The target is STRICTOSIDINE SYNTHASE-LIKE 2 (SSL2) from Arabidopsis thaliana.

Target sequence: EGPKHGGESMLTVQIPDFRLIPTTGALGPESFVFDFFGDGPYTGLSDGRIVKWLANESRWIDFAVTTSAREGCEGPHEHQRTEHVCGRPLGLAFDKSTGDLYIADAYMGLLKVGPTGGVATQVLPRELNEALRFTNSLDINPRTGVVYFTDSSSVYQRRNYIGAMMSGDKTGRLMKYDNTKQVTTLLSNLAFVNGVALSQNGDYLLVVETAMCRILRYWLNETSVKSQSHDNYEIFAEGLPGFPDNIKRSPRGGFWVGLNTKHSKLTKFAMSNAWLGRAALGLPVDWMKVHSVWARYNGNGMAVRLSEDSGVILEVFEGKNENKWISISEVEEKDGTLWVGSVNTPFAGMYKI

Starting nanobody, numbered sequentially along the chain: QVQLVETGGGLVQPGGSLRLSCTASGFTFDDYAMNWVRQAPGKGLEWLSGISSSGGYTSYADSVKGRFTISRDNAKNTLYLQMNSLQPDDTAVYFCAKDSYYDFWSGYLDYWGQGTQVTVSS

A model of the two together, with the target as the first chain:
């Protein structure tokens, strides 16, 4: 039976036509972008590579890397241990005017690479780029070329993300980079800020706060502001059934949001009481491993498509049985196909709807 | 059936000008943004310019800004590209392409013309 939020669940009935597509030698195809010509998708992997899908050949090819130092990065090992050296590309977006691919790499900052691929290079001046501790997501205005991006925490790197979730950290920032070569902070004090998506008309951004299980709407110009607040933002959606990750526009309207893990009364209580999280972090326990074991047993990733106007859930994607996802980071919809990603699976999902 | 047919290509000397046309059929032309794309010999595709469904908004790649002008005539279902100050590196096949969305924004180009050759040489 579908969700209780008034929308219909289309995908719990429609999953007969799907493929799980292995990623070559790495994990975590967690976000997807197509170029302007419809080719791709492109995705970042656990070993610092960005790969491109060749649909006519049914295979991935190497497109880019986020660092030139590749010794020890590829091949079988615990990639989580090497991400800080090899890079971990999380967010991808193309700049229409140049054809460049912009990359939010968790450790290497905001990068770009030309349309033929290769080794990505820093976009920001070195000092500004090095201040980014956990670069997570970006989107680009196709008309102006303005890059909007998120830094999930100025305290916790991705390899310590449990700290960002459990400590009550609110050092996340939403920022922009434009043709003045300046970085401007649009919102600060965000709790594990994650995905960002520009509206179809470019008049607002949706910004995910993972630790708050909510999405904010940030208005980009004064004539569009409808809030009585002096800040240009409002709550777009809250009370989500899980911890939101990436957010992407749907060609059918609205926005897909990946939900890594459904939450429970226990997780809600823990997140509402940050002192409990800080106390737990002080214990000699590997909370990352505890969470990974729990997630494998409870396997409960999902995604929702939200109404552009009201933020209500219109559609739910949730697999069952052999099609069950431990976590979902993103859904990218193109040509009647959902591309489904996760931070930790050795495959991407391709679902025809 | 969606069809896009480009005309107006040819040989021109450096510094010269050309005007490309693209005649559209098989869809409601004034509901969609339209684009120009080129492919130089031995190179990949390069997006050049886009124009909103009404013509009220235009955008240009940095490589052609100030030299090329996109326009449309919705009454004639025709897209135009005025190309001035042409240089040898503008030599390419030029394609007209339909955007998948009503307004100009990021996405993909779902239908293409056959292309018209522009050659700039002395």
């Amino acid at each position: 039976e579908g969700p209780k939020h008034g929308g219909e669940s289309m995908l719990t009935v429609q999953i007969p036509d799907f493929r799980l597509i292995p990623t070559t030698g790495a994990l975590g195809p967690e976000s997807f972008v197509f170029d302007f010509f419809g080719d791709g998708p492109y995705t970042g992997l656990s070993d610092g590579r960005i790969v491109k899908w060749l649909a006519n050949e049914s295979r991935w090819i190497d497109f880019a890397v986020t660092t030139s130092a590749r010794e020890g990065c590829e091949g079988p090992h615990e990639h989580q241990r090497t991400e800080h050296v090899c890079g971990r590309p999380l967010g991808l977006a193309f700049d229409k005017s140049t054809g460049d691919l912009y990359i939010a790499d968790a450790y290497m900052g905001l990068l770009k690479v030309g349309p033929t691929g290769g080794v990505a290079t820093q976009v920001l001046p070195r000092e500004l780029n090095e201040a980014l501790r956990f670069t997570n997501s970006l989107d680009i205005n196709p008309r102006t070329g303005v890059v909007y991006f998120t830094d999930s925490s100025s305290v916790y790197q991705r390899r310590n993300y449990i700290g960002a979730m459990m400590s009550g950290d609110k050092t996340g920032r939403l920022m922009k980079y434009d043709n003045t070569k300046q970085v401007t902070t649009l919102l600060s004090n965000l709790a594990f800020v994650n995905g960002v998506a520009l509206s179809q008309n470019g008049d607002y951004l949706l910004v995910v706060e993972t630790a708050m299980c909510r999405i904010l709407r940030y208005w980009l110009n004064e004539t569009s502001v409808k809030s009585q607040s002096h800040d240009n933002y409002e709550i777009f959606a809250e009370g989500l059934p899980g911890f939101p990750d990436n957010i992407k526009r749907s060609p059918r309207g609205g926005f897909w949001v990946g939900l890594n893990t459904k939450h429970s009364k226990l997780t809600k209580f823990a997140m509402s009481n940050a002192w409990l999280g800080r106390a737990a972090l002080g214990l000699p326990v590997d909370w990352m491993k505890v969470h990974s074991v729990w997630a494998r047993y409870n396997g409960n990733g999902m995604a929702v498509r939200l109404s552009e106007d009201s933020g209500v859930i219109l559609e739910v994607f949730e697999g069952k049985n052999e099609n069950k996802w431990i976590s979902i980071s993103e859904v990218e919809e193109k040509d009647g196909t959902l591309w489904v990603g996760s931070v930790n699976t050795p495959f991407a999902g391709m679902y025809k709807i | 059936q969606v069809q896009l047919v480009e005309t107006g290509g040819g040989l021109v000397q450096p510094g010269g000008s050309l005007r490309l046309s693209c005649t559209a059929s098989g869809f409601t032309f004034d509901d969609y943004a339209m684009n120009w794309v080129r492919q130089a010999p031995g190179k990949g595709l390069e997006w050049l310019s886009g124009i909103s469904s009404s013509g009220g908004y235009t955008s240009y790649a940095d490589s052609v800004k100030g030299r090329f002008t996109i326009s449309r005539d919705n009454a004639k279902n025709t897209l135009y590209l005025q190309m001035n100050s042409l240089q040898p590196d503008d030599t390419a096949v030029y394609f007209c392409a339909k955007d998948s969305y009503y307004d100009f924004w990021s996405g993909y180009l779902d239908y293409w013309g056959q292309g018209t050759q522009v050659t700039v040489s002395s």

Structures and outcomes alike are computed, with each variant scored from its predicted complex rather than measured in the lab.

The first variant makes two substitutions in the binder's CDR2, Ser53Gly and Tyr57Glu, and scores as poorly as the starting design. It removes a small hydroxyl side chain and trades an aromatic ring for an acid. Neither design has a reliable placement on SSL2, so there are no contacts to compare, and the start remains the baseline.

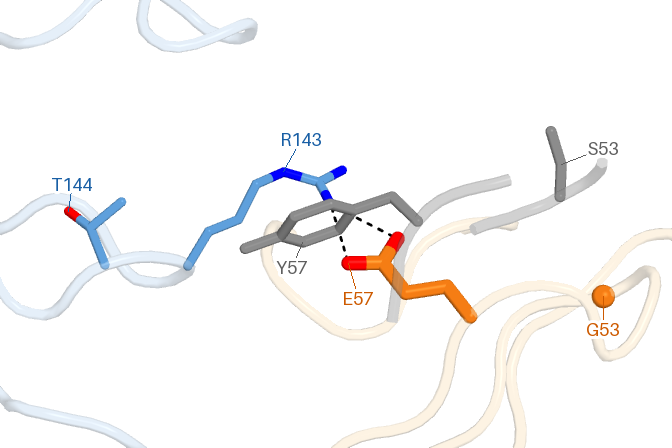
Tyr57Glu and Ser53Gly are shown with target Arg143 and Thr144, with old side chains in gray, new ones in orange and target residues in blue. Throughout, dashed lines are the polar contacts of just the one model drawn; the description keeps to bonds found in a majority of the models.

Trp105Glu, Ser106Asp and Tyr108Glu, all in CDR3, together leave the score just as low. The loop loses two aromatic rings and gains three negative charges, but its position on the target stays uncertain. The substitutions are dropped.

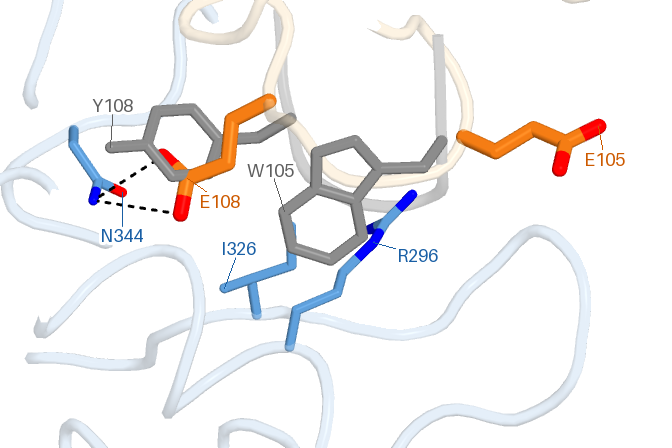
Tyr108Glu and Trp105Glu are shown with target Arg296, Ile326 and Asn344, with the old binder laid onto the new pose.

A variant with Ser53Tyr, Gly55Ser and Tyr57Asp is level with the baseline by the score. CDR2 gains a ring at position 53, loses a flexible glycine and takes an acid at 57. No dependable binding mode emerges, and the baseline stays.

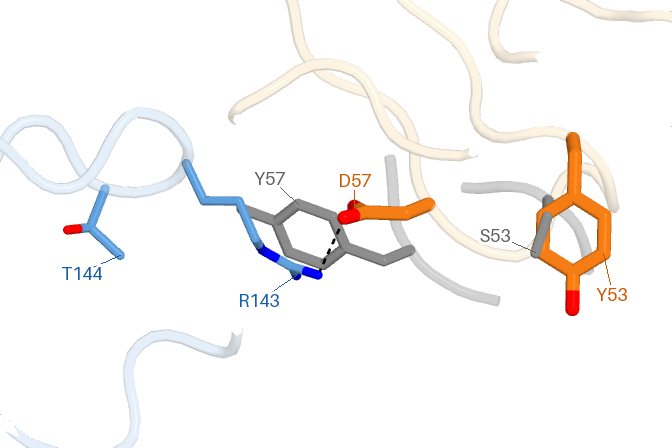
Tyr57Asp and Ser53Tyr appear with target Arg143 and Thr144.

Ser106Trp alone makes no difference to the poor score. A large indole offers much more surface to bury than a serine does, but adding one to CDR3 does not settle where the nanobody sits. It is not kept.

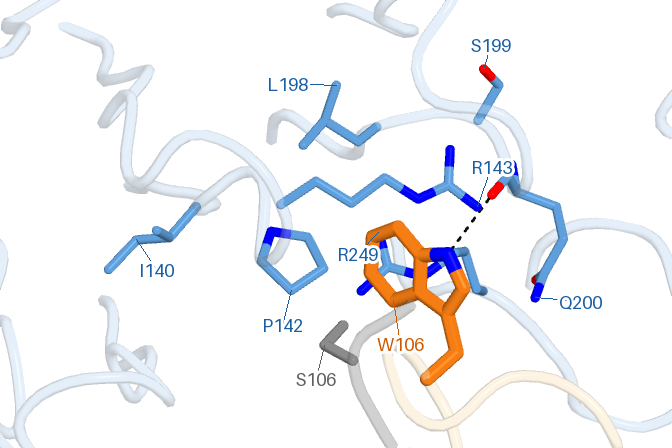
Ser106Trp is shown among target residues including Pro142, Arg143, Leu198, Gln200 and Arg249.

With Phe104Asp, also in CDR3, the design fares as poorly as the start. Exchanging a hydrophobic ring for a short acid leaves the predicted complex too uncertain to interpret, and the starting sequence is still the baseline.

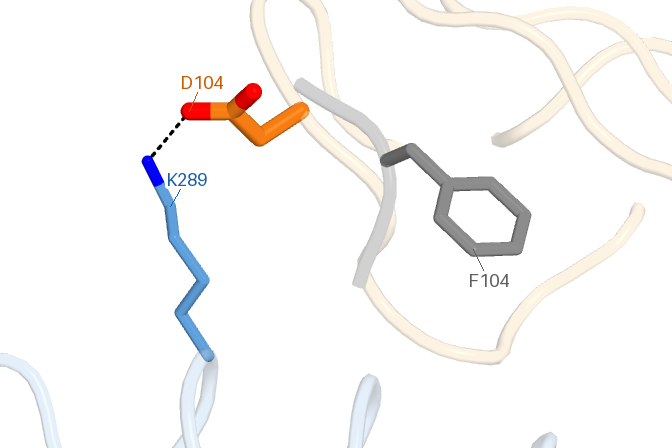
Phe104Asp is shown with target Lys289, with the old binder superimposed on the new pose.

The next variant combines Asp99Glu and Phe104Thr in CDR3 with Trp112Arg in the framework, and it is superior by the score. The nanobody now has a credible placement, on a patch of SSL2 made mostly of loops. Binder Glu99 forms a salt bridge with target Lys96, binder Thr104 rests against target Gln200, and binder Arg112 has no consistent partner on the target.

Glutamate is one methylene longer than aspartate, which may let it reach the lysine, and a small polar threonine plausibly suits a glutamine neighbour. Because the substitutions arrive together, none can be given the credit. All three enter the baseline.

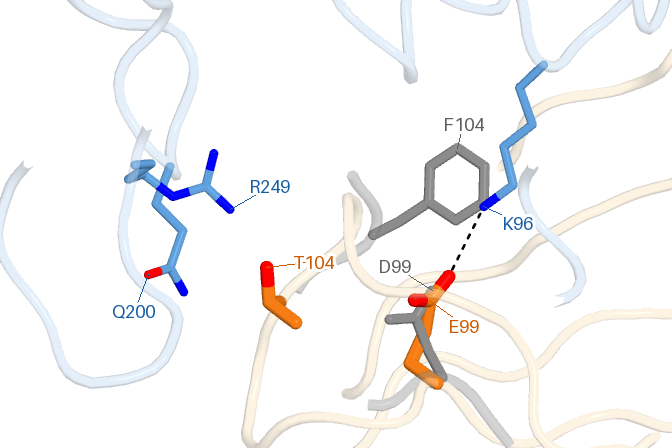
Phe104Thr and Asp99Glu are shown with target Lys96, Gln200 and Arg249, with the old binder laid onto the new pose.

Framework Thr7Ser, with Trp105Tyr and Ser106Trp in CDR3, is inferior to this baseline by the score. Before the change, binder Trp105 lies against target Pro142 and Arg143, and binder Ser106 hydrogen-bonds to target Arg249. Afterwards the nanobody cannot be placed reliably. Binder Thr7 has no lasting target contact to lose, so the CDR3 pair is the likelier cause. The baseline is retained.

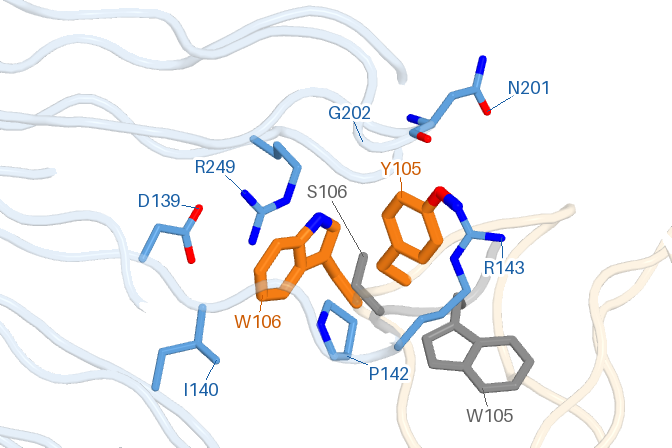
Trp105Tyr and Ser106Trp appear with target residues including Pro142, Arg143 and Arg249.

Joining Trp105Tyr and Ser106Trp to Ser59Tyr in CDR2 also gives an inferior score. In the baseline, binder Ser59 only grazes target Arg143, while positions 105 and 106 make the contacts just described. The variant again has no trustworthy placement and is set aside. The repeated result points to the shared CDR3 pair, though it does not separate its two members.

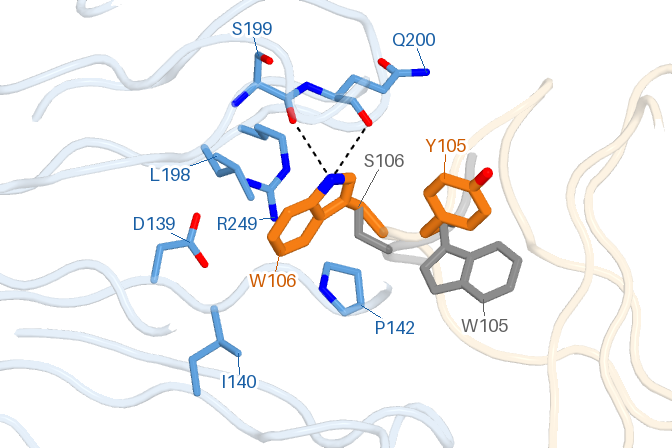
Ser106Trp and Trp105Tyr are drawn with target residues including Pro142, Leu198, Gln200 and Arg249.

Ser59Thr in CDR2, with Leu109Met and Tyr111Val in CDR3, proves superior by the score. Like the leucine before it, binder Met109 makes a backbone-to-backbone hydrogen bond with target Phe36 and packs against target Phe36 and Phe37. It also reaches target Lys96, perhaps because its longer, flexible side chain can lie along the lysine's hydrocarbon stem. Binder Val111 only brushes target Phe37, where the tyrosine made fuller contact, and binder Thr59 remains at the fringe of target Arg143.

Elsewhere, binder Tyr108 gains packing against target Phe36, while binder Tyr101 loses its hydrogen bonds to the side chain and backbone of target Asp335. A better fit around target Phe36 and Lys96 may outweigh the losses, but no substitution is isolated. All three are carried forward.

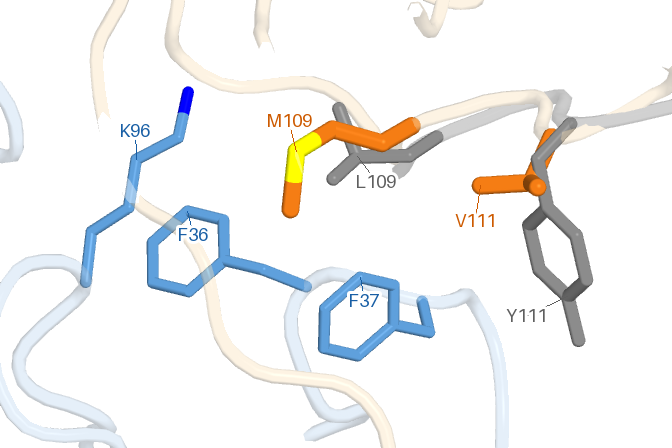
Leu109Met and Tyr111Val are shown with target Phe36, Phe37 and Lys96.

A variant pairing Trp105Phe with Ser106Trp scores about the same as the baseline. Binder Phe105 leans on target Arg143 as the tryptophan does. At binder position 106, the hydrogen bond to target Arg249 gives way to packing against target Pro142, Leu198, Gln200 and Arg249, plus a hydrogen bond to the Gln200 backbone. Binder Tyr101 regains a hydrogen bond to target Asp335, and binder Tyr108 loses its contact with target Phe36. Tryptophan can thus fit at 106 in this setting, but gains and losses appear to cancel, and the baseline is unchanged.

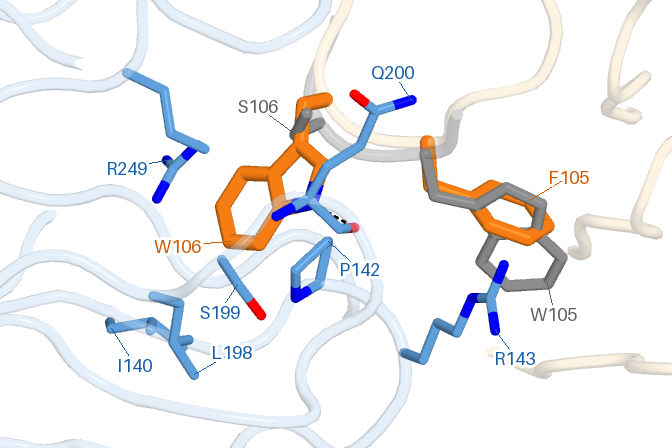
Ser106Trp and Trp105Phe appear with target residues including Pro142, Arg143, Leu198, Gln200 and Arg249.

By the score, the single CDR3 substitution Asp103Ser is inferior. Binder Asp103 has only marginal contact with target Gln200, whereas the serine hydrogen-bonds to that residue through its own backbone. Binder Tyr108 meanwhile loses its packing against target Phe36. That loss also occurs in the preceding variant without a net penalty, so the contacts do not clearly explain the result. Asp103 stays.

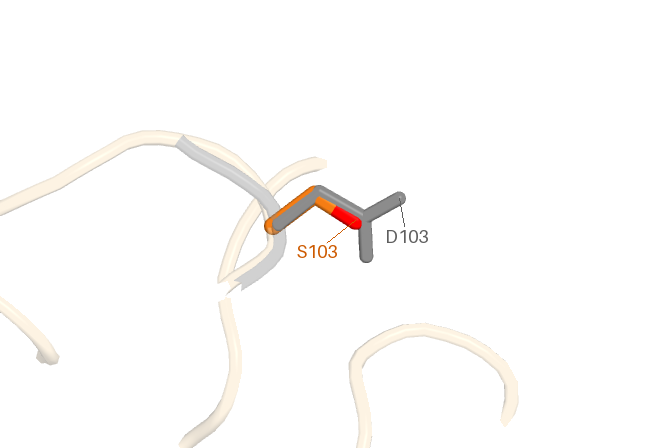
Asp103Ser is shown with no target residue close enough to be drawn.

Gly50Glu in CDR2 together with Ser106Trp is far inferior by the score. In the baseline, binder Gly50 makes no persistent target contact and binder Ser106 hydrogen-bonds to target Arg249; in the variant, the whole placement becomes uncertain. A charged side chain where there was none may crowd neighbouring binder residues, although its effect cannot be separated from the tryptophan's. Neither is kept.

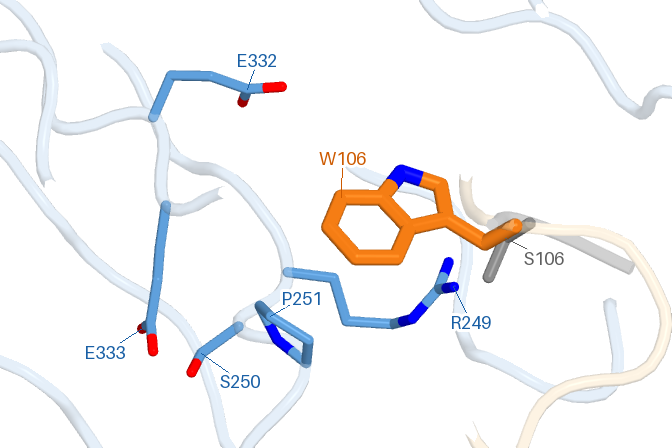
Ser106Trp is drawn with target Arg249, Ser250, Pro251, Glu332 and Glu333.

The framework substitution Leu45Arg, made alone, is superior by the score. Binder Leu45 packs against target Phe37, and the arginine preserves that contact while adding a salt bridge to target Asp39. Arginine seems suited to a spot where a ring and an acid lie close together: its hydrocarbon stem can cover the ring while its charged tip meets the carboxylate. Here the gain belongs to one substitution, which joins the baseline.

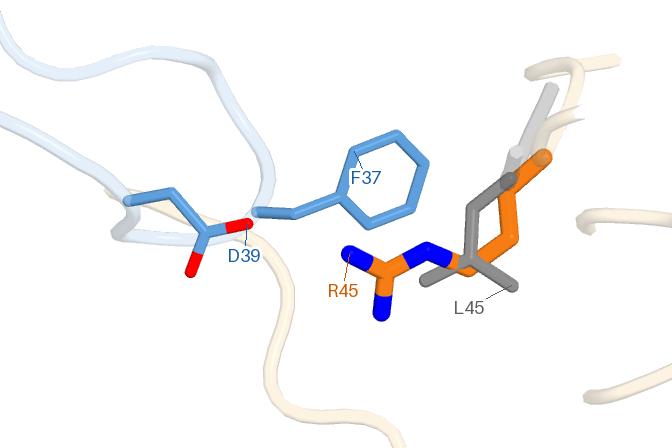
Leu45Arg is shown with target Phe37 and Asp39.

Combining Arg45Leu and Gln117Leu in the framework with Ser106Trp yields a far inferior score. Binder Leu45 still touches target Phe37 but cannot form the salt bridge to target Asp39. Binder Trp106 packs against target Gln200, Arg249 and Pro251 in place of the serine's hydrogen bond, and binder position 117 has no stable target contact with either side chain.

The wider interface shifts too. Binder Asp62 gains a backbone-to-backbone hydrogen bond with target Ser97, binder Asp103 a salt bridge with target Arg143, and binder Trp105 contact with target Leu198. Binder Tyr57, Thr104 and Tyr108 lose their packing against target Arg143, Gln200 and Phe36, respectively. The lost salt bridge probably contributes to the drop, given the result for Leu45Arg alone, and the rearrangement may add to it. The baseline stands.

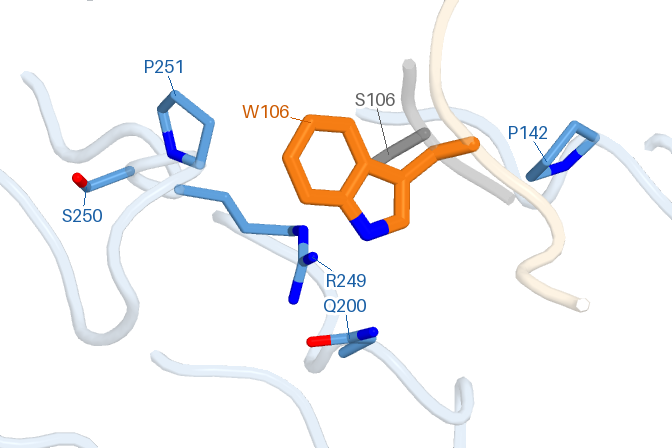
Ser106Trp appears with target Pro142, Gln200, Arg249, Ser250 and Pro251.

The best design overall carries Leu45Arg, Ser59Thr, Asp99Glu, Phe104Thr, Leu109Met, Tyr111Val and Trp112Arg. It is far superior to the start by the score, and its interface is predicted with moderate confidence.

Final sequence: QVQLVETGGGLVQPGGSLRLSCTASGFTFDDYAMNWVRQAPGKGREWLSGISSSGGYTTYADSVKGRFTISRDNAKNTLYLQMNSLQPDDTAVYFCAKESYYDTWSGYMDVRGQGTQVTVSS

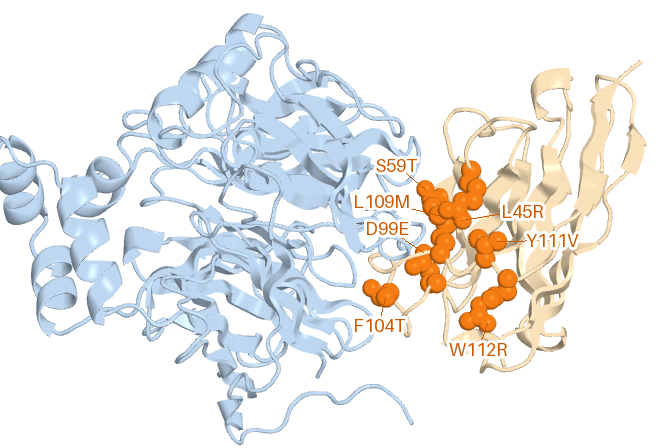
The whole final complex is shown with the target in pale blue, the binder in pale orange and the side chains that differ from the start as orange spheres.

The predictions favor a binder that covers SSL2's Phe36 and Phe37 with nonpolar surface and pairs the charges nearby. Binder Val37, Arg45, Tyr108 and Met109 supply the cover, and Met109 adds a backbone hydrogen bond. Arginine at 45, reaching target Asp39, is the best-supported single choice. Target Lys96 is met by an acid at binder position 99, a hydrogen bond from binder Asn35, and packing from binder Trp47 and Met109, though Glu99 and Met109 are each supported only as part of a group. Framework positions therefore deserve attention alongside the CDRs.

Across the rest of the site, the favored design sets aromatic side chains at binder positions 57 and 105 against target Arg143, and small polar residues, Asp103 and Thr104, beside target Gln200. Binder Ser106 hydrogen-bonds to target Arg249, and in the final model binder Tyr101 and Tyr108 both hydrogen-bond to target Asp335.

The predictions argue against giving up the binder's Arg45, placing serine at 103, or combining Trp106 with Tyr105 or Glu50. No variant with tryptophan at 106 surpasses its baseline, even when the ring touches more of the target, so they give no reason to trade the serine's hydrogen bond for bulk.